# Nanobody mutations against a dihydrolipoamide acyltransferase

The target is dihydrolipoamide acyltransferase from Betaproteobacteria, possibly a single domain of it.

Target sequence: MSRIVEVRIPKFPECWDSCGNCANGEVVVDDVLVLPGDRVEREDNLIVLETGKVALDIPTPSDGRVVELHVAAGDAVNEGQLILTLEIA

Starting nanobody (VHH), numbered sequentially along the chain: QVQLVESGGGLVQSGDSLRLSCTASGRTSSIDAYGWYRQAPGKRRELVADILSSGRTIYADSVKGRFTISRDNTKDTVYLQMNSLKPEDTAVYYCNALLFPTLDDYWGKGTQVTVSS

In silico complex, binder last:
């Protein structure tokens, strides 16, 4: 039995002025590391975001197979925005 | 933690309609998607319908055109409208809630639907 789930941009880590790790302005997809049809395991990275200060790897929350991509390199994105659909068992 | 309670099951005749409800309680703010599953005696549990966080719906082939899933987020409730019921639809129907970002899920206890010919 398989199920389609929507994988979204998660909440970014909390920021401290002293640490300098806050997102700075627009967040952009730097790279998409998977293609439709790829099998992924939990914690495999799906995309890289550029936050203006650091690059953030966004891992899959579950094992599965990538079905549809909903972002591309260069896209501006927000928390909660759909990244891709994943077929899970 | 999330708890799910189904209602609306019962005994009906072939061709009748039923509406199932499932109400979520507890930490419901993390619920991303709902699904309805069913299990007939001696068979594996199967997906009936999903409603995804976007509102996109997915149906099993055997129920397309007859069943409709919907949700009311103000009531933390998901519905399954079941029309043109057949004896083959006889099963225990289970509600499922999927959480974001973990994709952990929770199950209800189920509600019996019995369709006589």
């Amino acid at each position: 039995m398989s199920r389609i789930v929507e994988v979204r941009i998660p909440k970014f880590p909390e920021c401290w002025d002293s640490c300098g790790n806050c997102a700075n302005g627009e967040v952009v997809v730097d790279d998409v590391l998977v293609l439709p049809g790829d099998r992924v395991e939990r914690e495999d990275n799906l995309i890289v975001l550029e936050t203006g200060k650091v690059a953030l790897d966004i891992p899959t929350p579950s094992d599965g197979r990538v079905v549809e991509l909903h972002v591309a390199a260069g896209d501006a994105v927000n928390e909660g925005q759909l990244i891709l659909t994943l077929e899970i068992a | 933690q999330v708890q799910l309670v189904e209602s609306g099951g019962g005994l009906v005749q072939s061709g009748d309609s039923l509406r199932l409800s499932c109400t979520a309680s507890g930490r419901t703010s993390s619920i991303d998607a709902y699904g309805w599953y069913r299990q007939a005696p001696g068979k594996r549990r199967e997906l009936v319908a999903d409603i995804l966080s976007s509102g996109r719906t997915i149906y099993a082939d055997s129920v397309k055109g007859r069943f409709t899933i919907s949700r009311d987020n103000t009531k933390d409730t998901v519905y399954l409208q079941m029309n043109s019921l057949k004896p083959e639809d006889t099963a225990v129907y289970y509600c499922n809630a999927l959480l974001f970002p973990t994709l952990d899920d929770y199950w209800g206890k189920g509600t019996q639907v019995t369709v006589s010919s």

All structures and outcomes here are computed, with each candidate judged by how a model scores its predicted interface and none by experiment.

## D32E and F100I

The binder's Asp32, in CDR1, forms a salt bridge with the target's Arg8, and Phe100, in CDR3, rests against the same arginine. Replacing them with glutamate and isoleucine gives a large predicted loss against the starting design. The model cannot place the candidate with confidence. A longer acid or the missing ring could each disturb the hold on Arg8, and the pair cannot tell us which matters.

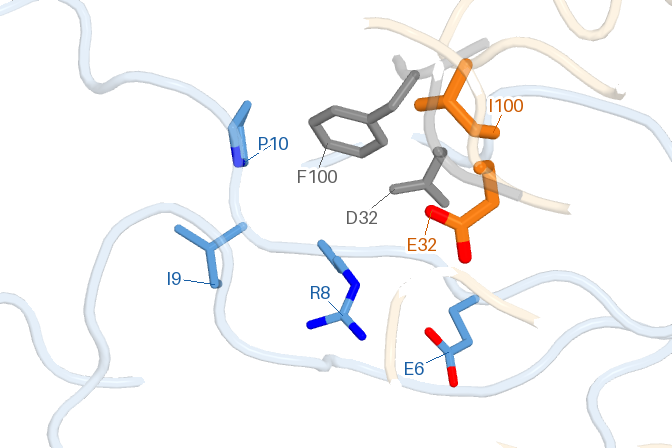
D32E and F100I near the target's Glu6, Arg8, Ile9 and Pro10, with old side chains in gray, new ones in orange and target residues in blue. In every panel, a dashed line is a polar contact in that particular model; only those that persist from model to model count as bonds in the text.

## D50E

Asp50, in the binder's CDR2, makes a salt bridge with the target's Arg3. Glutamate keeps the charge and adds one methylene. Predicted affinity falls steeply, and no reliable pose emerges. In these surroundings, the extra length may put the carboxylate out of register with the arginine.

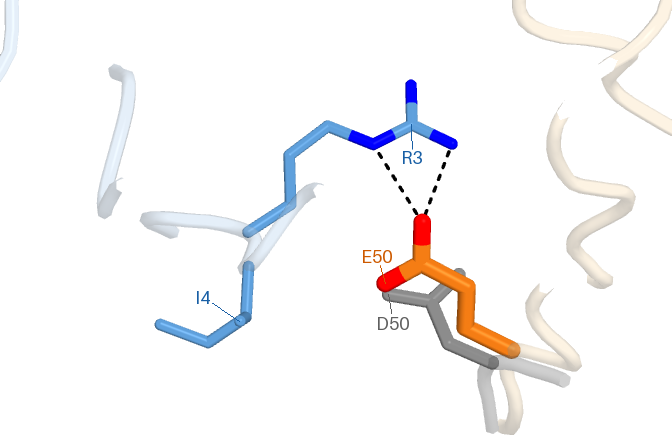
D50E beside the target's Arg3 and Ile4.

## D50Q

Glutamine puts a neutral amide in place of the binder's Asp50, the acid paired with target Arg3. This candidate is far inferior by the score, and its placement is uncertain. An amide can still hydrogen-bond, but it probably cannot make up for the lost charge attraction.

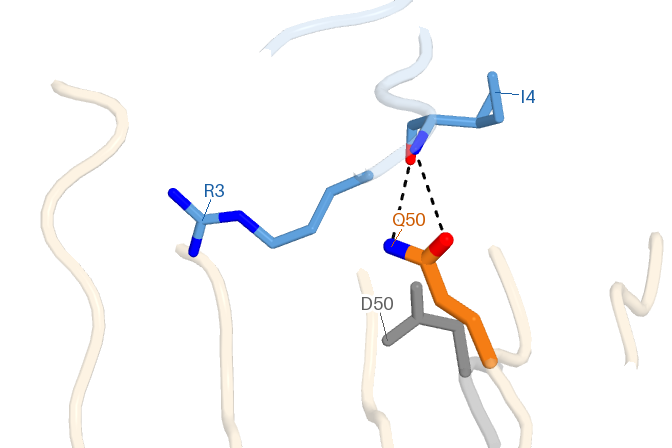
D50Q with target residues Arg3 and Ile4.

## F100L

The binder's Phe100, which lies against target Arg8, becomes leucine. The mutation is predicted to diminish binding greatly, leaving no dependable model of the complex. Hydrophobicity alone seems insufficient here: a flat aromatic ring offers an arginine a broad face and possible cation–π attraction, which leucine lacks.

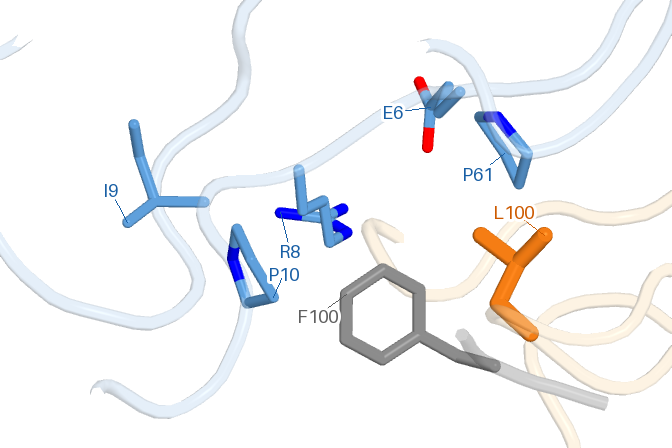
F100L overlaid on the earlier design's pose, near the target's Glu6, Arg8, Ile9, Pro10 and Pro61.

## L98A

Leu98, in the binder's CDR3, makes a nonpolar contact with the target's Val5. Trimming it to alanine brings a heavy predicted loss, and the model no longer settles on a binding mode. A methyl group likely leaves unfilled the space that leucine occupies against this target strand.

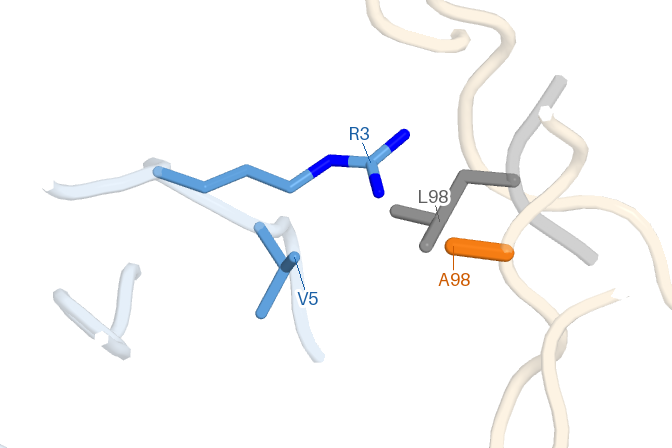
L98A next to the target's Arg3 and Val5.

## D50M

Methionine, flexible and nonpolar, replaces the binder's Asp50 and its salt bridge to target Arg3. The candidate scores far below the running best, with no trustworthy pose. As with glutamine, the likely problem is that the arginine loses a negative partner.

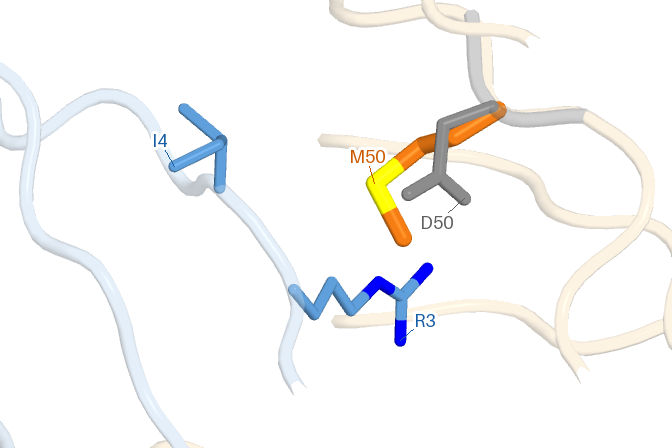
D50M superimposed on the earlier design's pose, with the target's Arg3 and Ile4.

## D105N

Asp105, in the binder's CDR3, only grazes the target's Arg3. Asparagine keeps its shape and removes its charge. Predicted affinity falls, and the docking becomes uncertain. So light a contact hardly explains this, though the acid may attract Arg3 from a distance or help shape the loop.

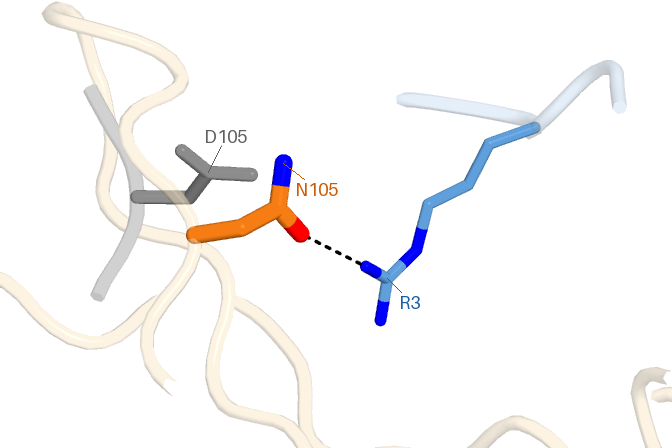
D105N and the target's Arg3.

## Y34N

The binder's Tyr34, in CDR1, has no consistent contact with the target. Exchanging it for the smaller asparagine yields a predicted gain, and Y34N enters the running best. Asn34 itself just brushes target Arg3, but packing appears elsewhere: binder Leu47 against target Met1, Asp50 against Arg3, and Pro101 against Pro10. Removing the bulky ring may let the two surfaces settle closer together.

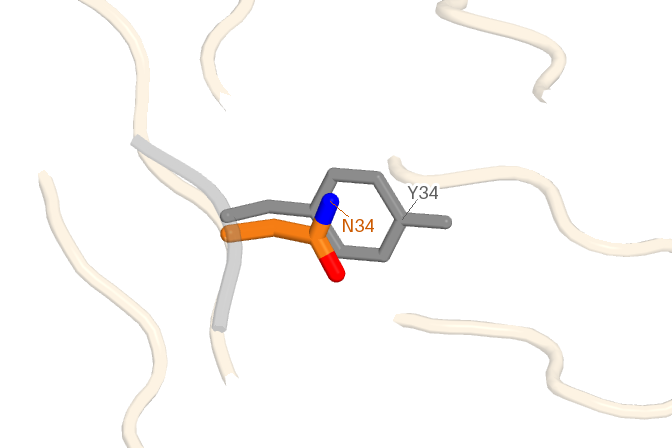
Y34N, with no target residue near enough to be drawn.

## D50E with Asn34 in place

The binder's Asp50 now packs against target Arg3 as well as forming the salt bridge. Lengthening it to glutamate in this setting is predicted to diminish binding sharply. The pose is again unreliable, so Asn34 alone does not appear to accommodate the longer acid.

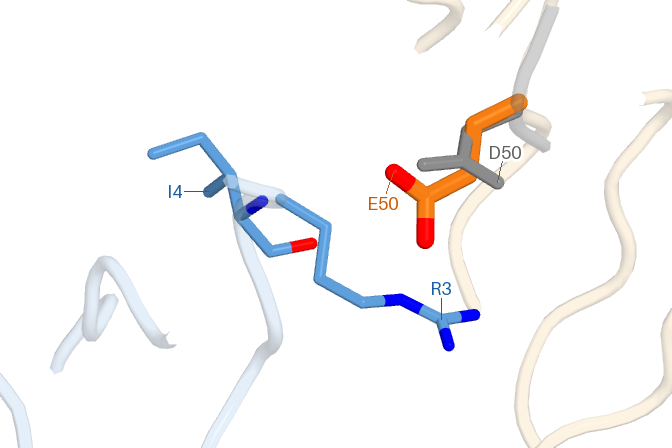
D50E in the Asn34 background, beside the target's Arg3 and Ile4.

## L98F

In the running best, binder Leu98 lies against both Arg3 and Val5 of the target. With phenylalanine there, the candidate is much inferior by the score and cannot be docked convincingly. Taken with the alanine result, this suggests a space suited to leucine, which a methyl underfills and a rigid ring crowds.

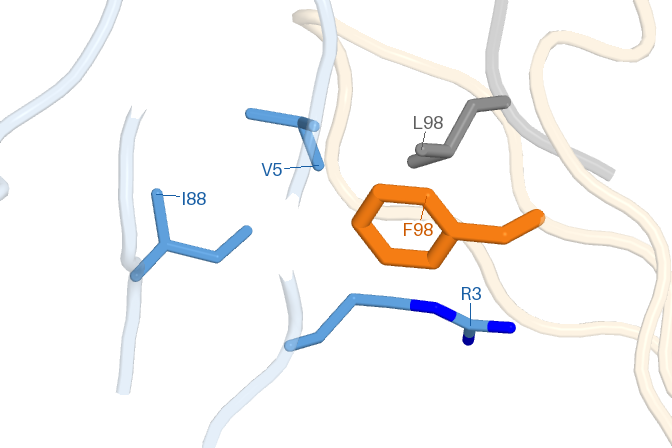
L98F among the target's Arg3, Val5 and Ile88.

## S54N

Ser54, in the binder's CDR2, hydrogen-bonds to the target's Glu6 through both backbone and side chain. Asparagine in its place produces a large predicted loss, with no well-defined complex. The short hydroxyl and the backbone probably grip the carboxylate together, in a geometry that a larger amide cannot copy.

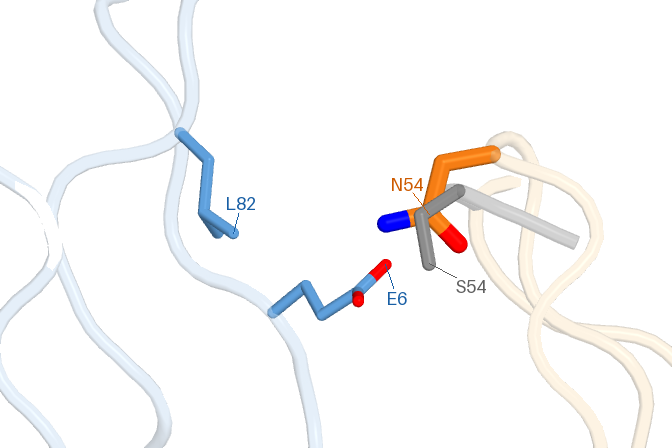
S54N laid over the earlier design's pose, near the target's Glu6 and Leu82.

## N96D

Asn96, in the binder's CDR3, hydrogen-bonds to target Arg3. Aspartate is nearly the same shape but carries a negative charge. This mutation is predicted to boost binding and joins Y34N in the running best. The hydrogen bond becomes a salt bridge, giving Arg3 a second such partner alongside binder Asp50. The added attraction apparently outweighs the loss of binder Leu98's contact with target Val5.

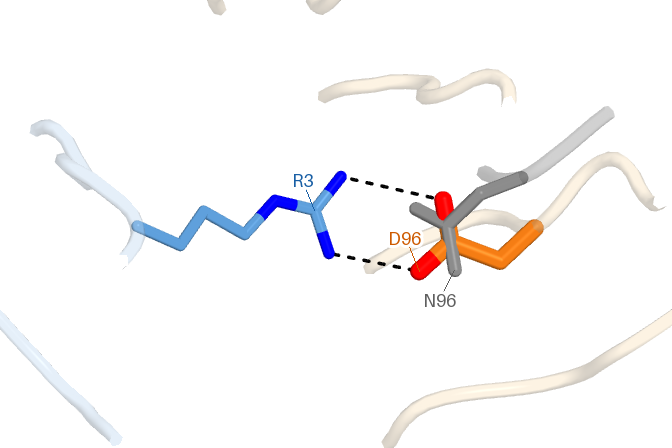
N96D facing the target's Arg3.

## D32N

Asparagine neutralizes the binder's Asp32, which is salt-bridged to target Arg8. The result is a predicted loss. Asn32 only skims the target's Val5, Glu6 and Arg8, and other packing goes too: binder Asp50 with target Arg3, Ser53 with Arg8, and Phe100 with Ile9. A salt bridge gained between binder Arg56 and target Glu68 does not compensate. The charge at position 32 likely anchors Arg8 and steadies neighboring contacts.

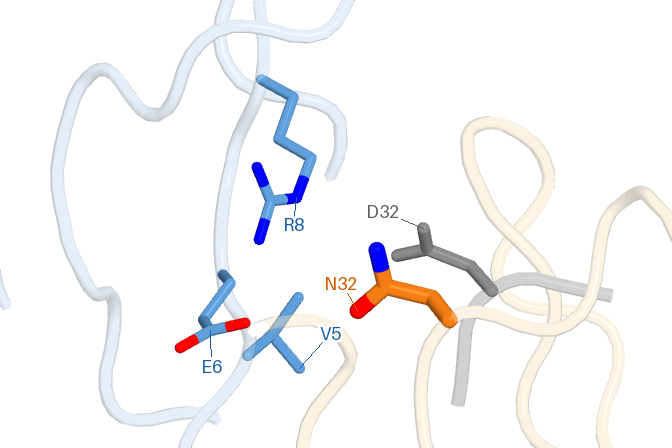
D32N near the target's Val5, Glu6 and Arg8.

## D50E and T102D

The binder's Asp50 packs and pairs with target Arg3, while Thr102, in CDR3, sits at the fringe of the target's Arg42 and Pro61. They become glutamate and aspartate, respectively. Predicted affinity rises, and both mutations are carried into the running best.

Glu50 keeps both interactions with Arg3 and also reaches target Ile4, packing against it and hydrogen-bonding to its backbone. Binder Ile58 gains contact with target Met1, while binder Tyr37 stops packing on Arg3. Asp102 remains as peripheral as the threonine, though its charge may suit Arg42. Since D50E gave large predicted losses twice before, its effect seems to depend on context. Asp96, Asp102 or both could make the difference, and neither mutation in this pair can take the credit alone.

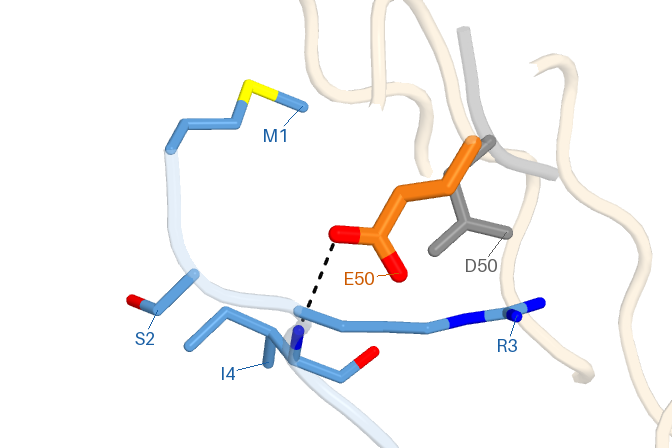
D50E alongside the target's Met1, Ser2, Arg3 and Ile4.

## F100D

The binder's Phe100 now covers the target's Arg8, Ile9 and Pro10. Aspartate trades that ring for a small acid near the arginine. The candidate is far inferior by the score. Asp100 makes no lasting target contact, and the salt bridge from binder Asp32 to Arg8 disappears. Packing of binder Leu47 on target Met1 and of Glu50 on Ile4 is also lost, though binder Ser53 gains a hydrogen bond to Arg8. This patch appears to need a broad nonpolar face more than another charge.

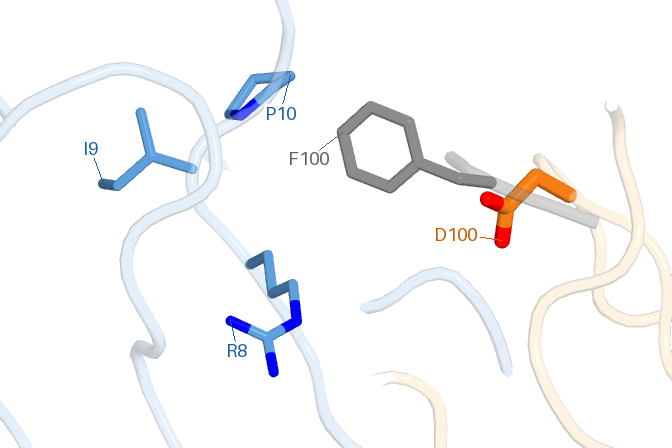
F100D by the target's Arg8, Ile9 and Pro10.

## D96R

Arginine reverses the charge of the binder's Asp96, a salt-bridge partner of target Arg3. Predicted affinity drops a long way, and the model finds no convincing arrangement. Repulsion between the two arginines, perhaps with crowding, is the likely cause. At this position the predictions thus prefer negative to neutral, and neutral to positive.

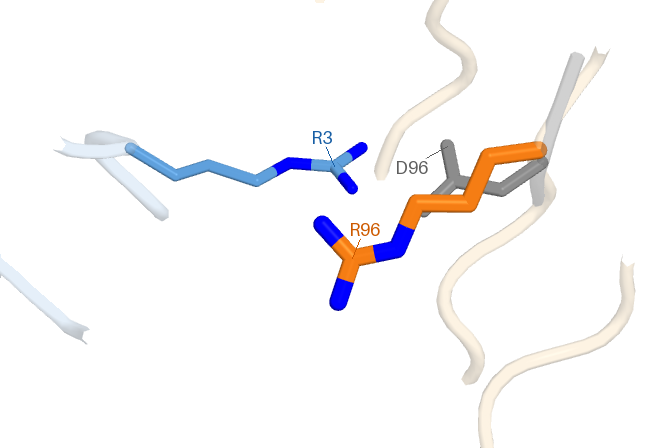
D96R overlaid on the earlier design's pose, with the target's Arg3.

## G35S and F100R

Gly35, in the binder's CDR1, is in marginal contact with target Arg3, and Phe100 spans the target's Arg8, Ile9 and Pro10. Changing them to serine and arginine leads to a large predicted loss and an unresolved pose. Arg100 could repel Arg8, and Ser35 could crowd the space near Arg3, but their effects cannot be separated.

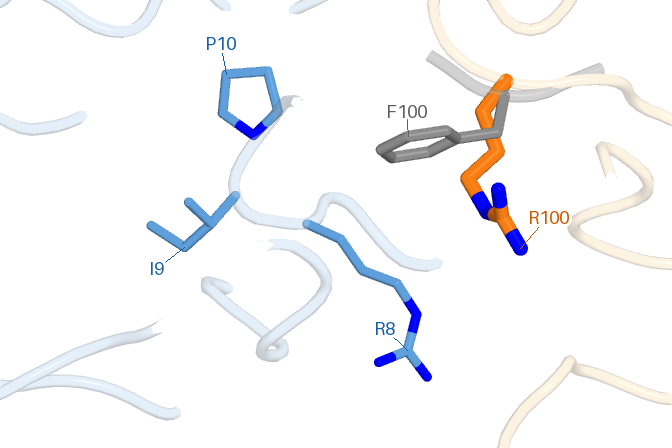
F100R near the target's Arg8, Ile9 and Pro10.

## The resulting design

The best design overall carries Y34N, D50E, N96D and T102D. It is far superior to the starting nanobody by the score, and its interface is predicted with confidence.

Final sequence: QVQLVESGGGLVQSGDSLRLSCTASGRTSSIDANGWYRQAPGKRRELVAEILSSGRTIYADSVKGRFTISRDNTKDTVYLQMNSLKPEDTAVYYCDALLFPDLDDYWGKGTQVTVSS

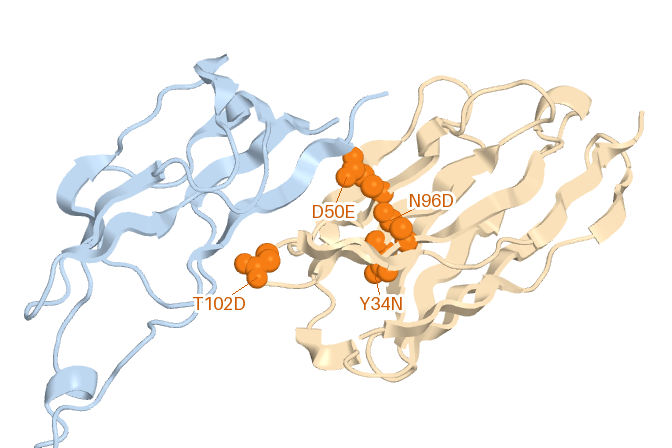
The whole final complex, with the target in pale blue, the binder in pale orange and side chains that differ from the start as orange spheres.

## What this target wants from a binder

The predictions favor a binder that follows the target's N-terminal stretch from Met1 to Pro10 and matches its charged side chains. Target Arg3 takes acids at binder positions 50 and 96, plus a hydrogen bond from Tyr37. Glutamate at 50 is favored only in the design that also has Asp96 and Asp102. Target Arg8 takes a salt bridge from Asp32 and the aromatic ring of Phe100, which extends over Ile9 and Pro10. Target Glu6 takes hydrogen bonds from the small Ser53 and Ser54.

Nonpolar binder residues complete the modelled interface: Leu47 and Ile58 at target Met1, Leu52 and Ile58 at Ile4, Leu98 at Arg3, Pro101 at Pro10, and Leu103 at Val5 and Pro61. At position 34, asparagine is preferred to the bulkier tyrosine.

The predictions disfavor neutralizing the binder's acids at 32, 50 or 105, putting a positive charge at 96, giving up the ring at 100, shrinking or enlarging Leu98, and lengthening Ser54 to asparagine.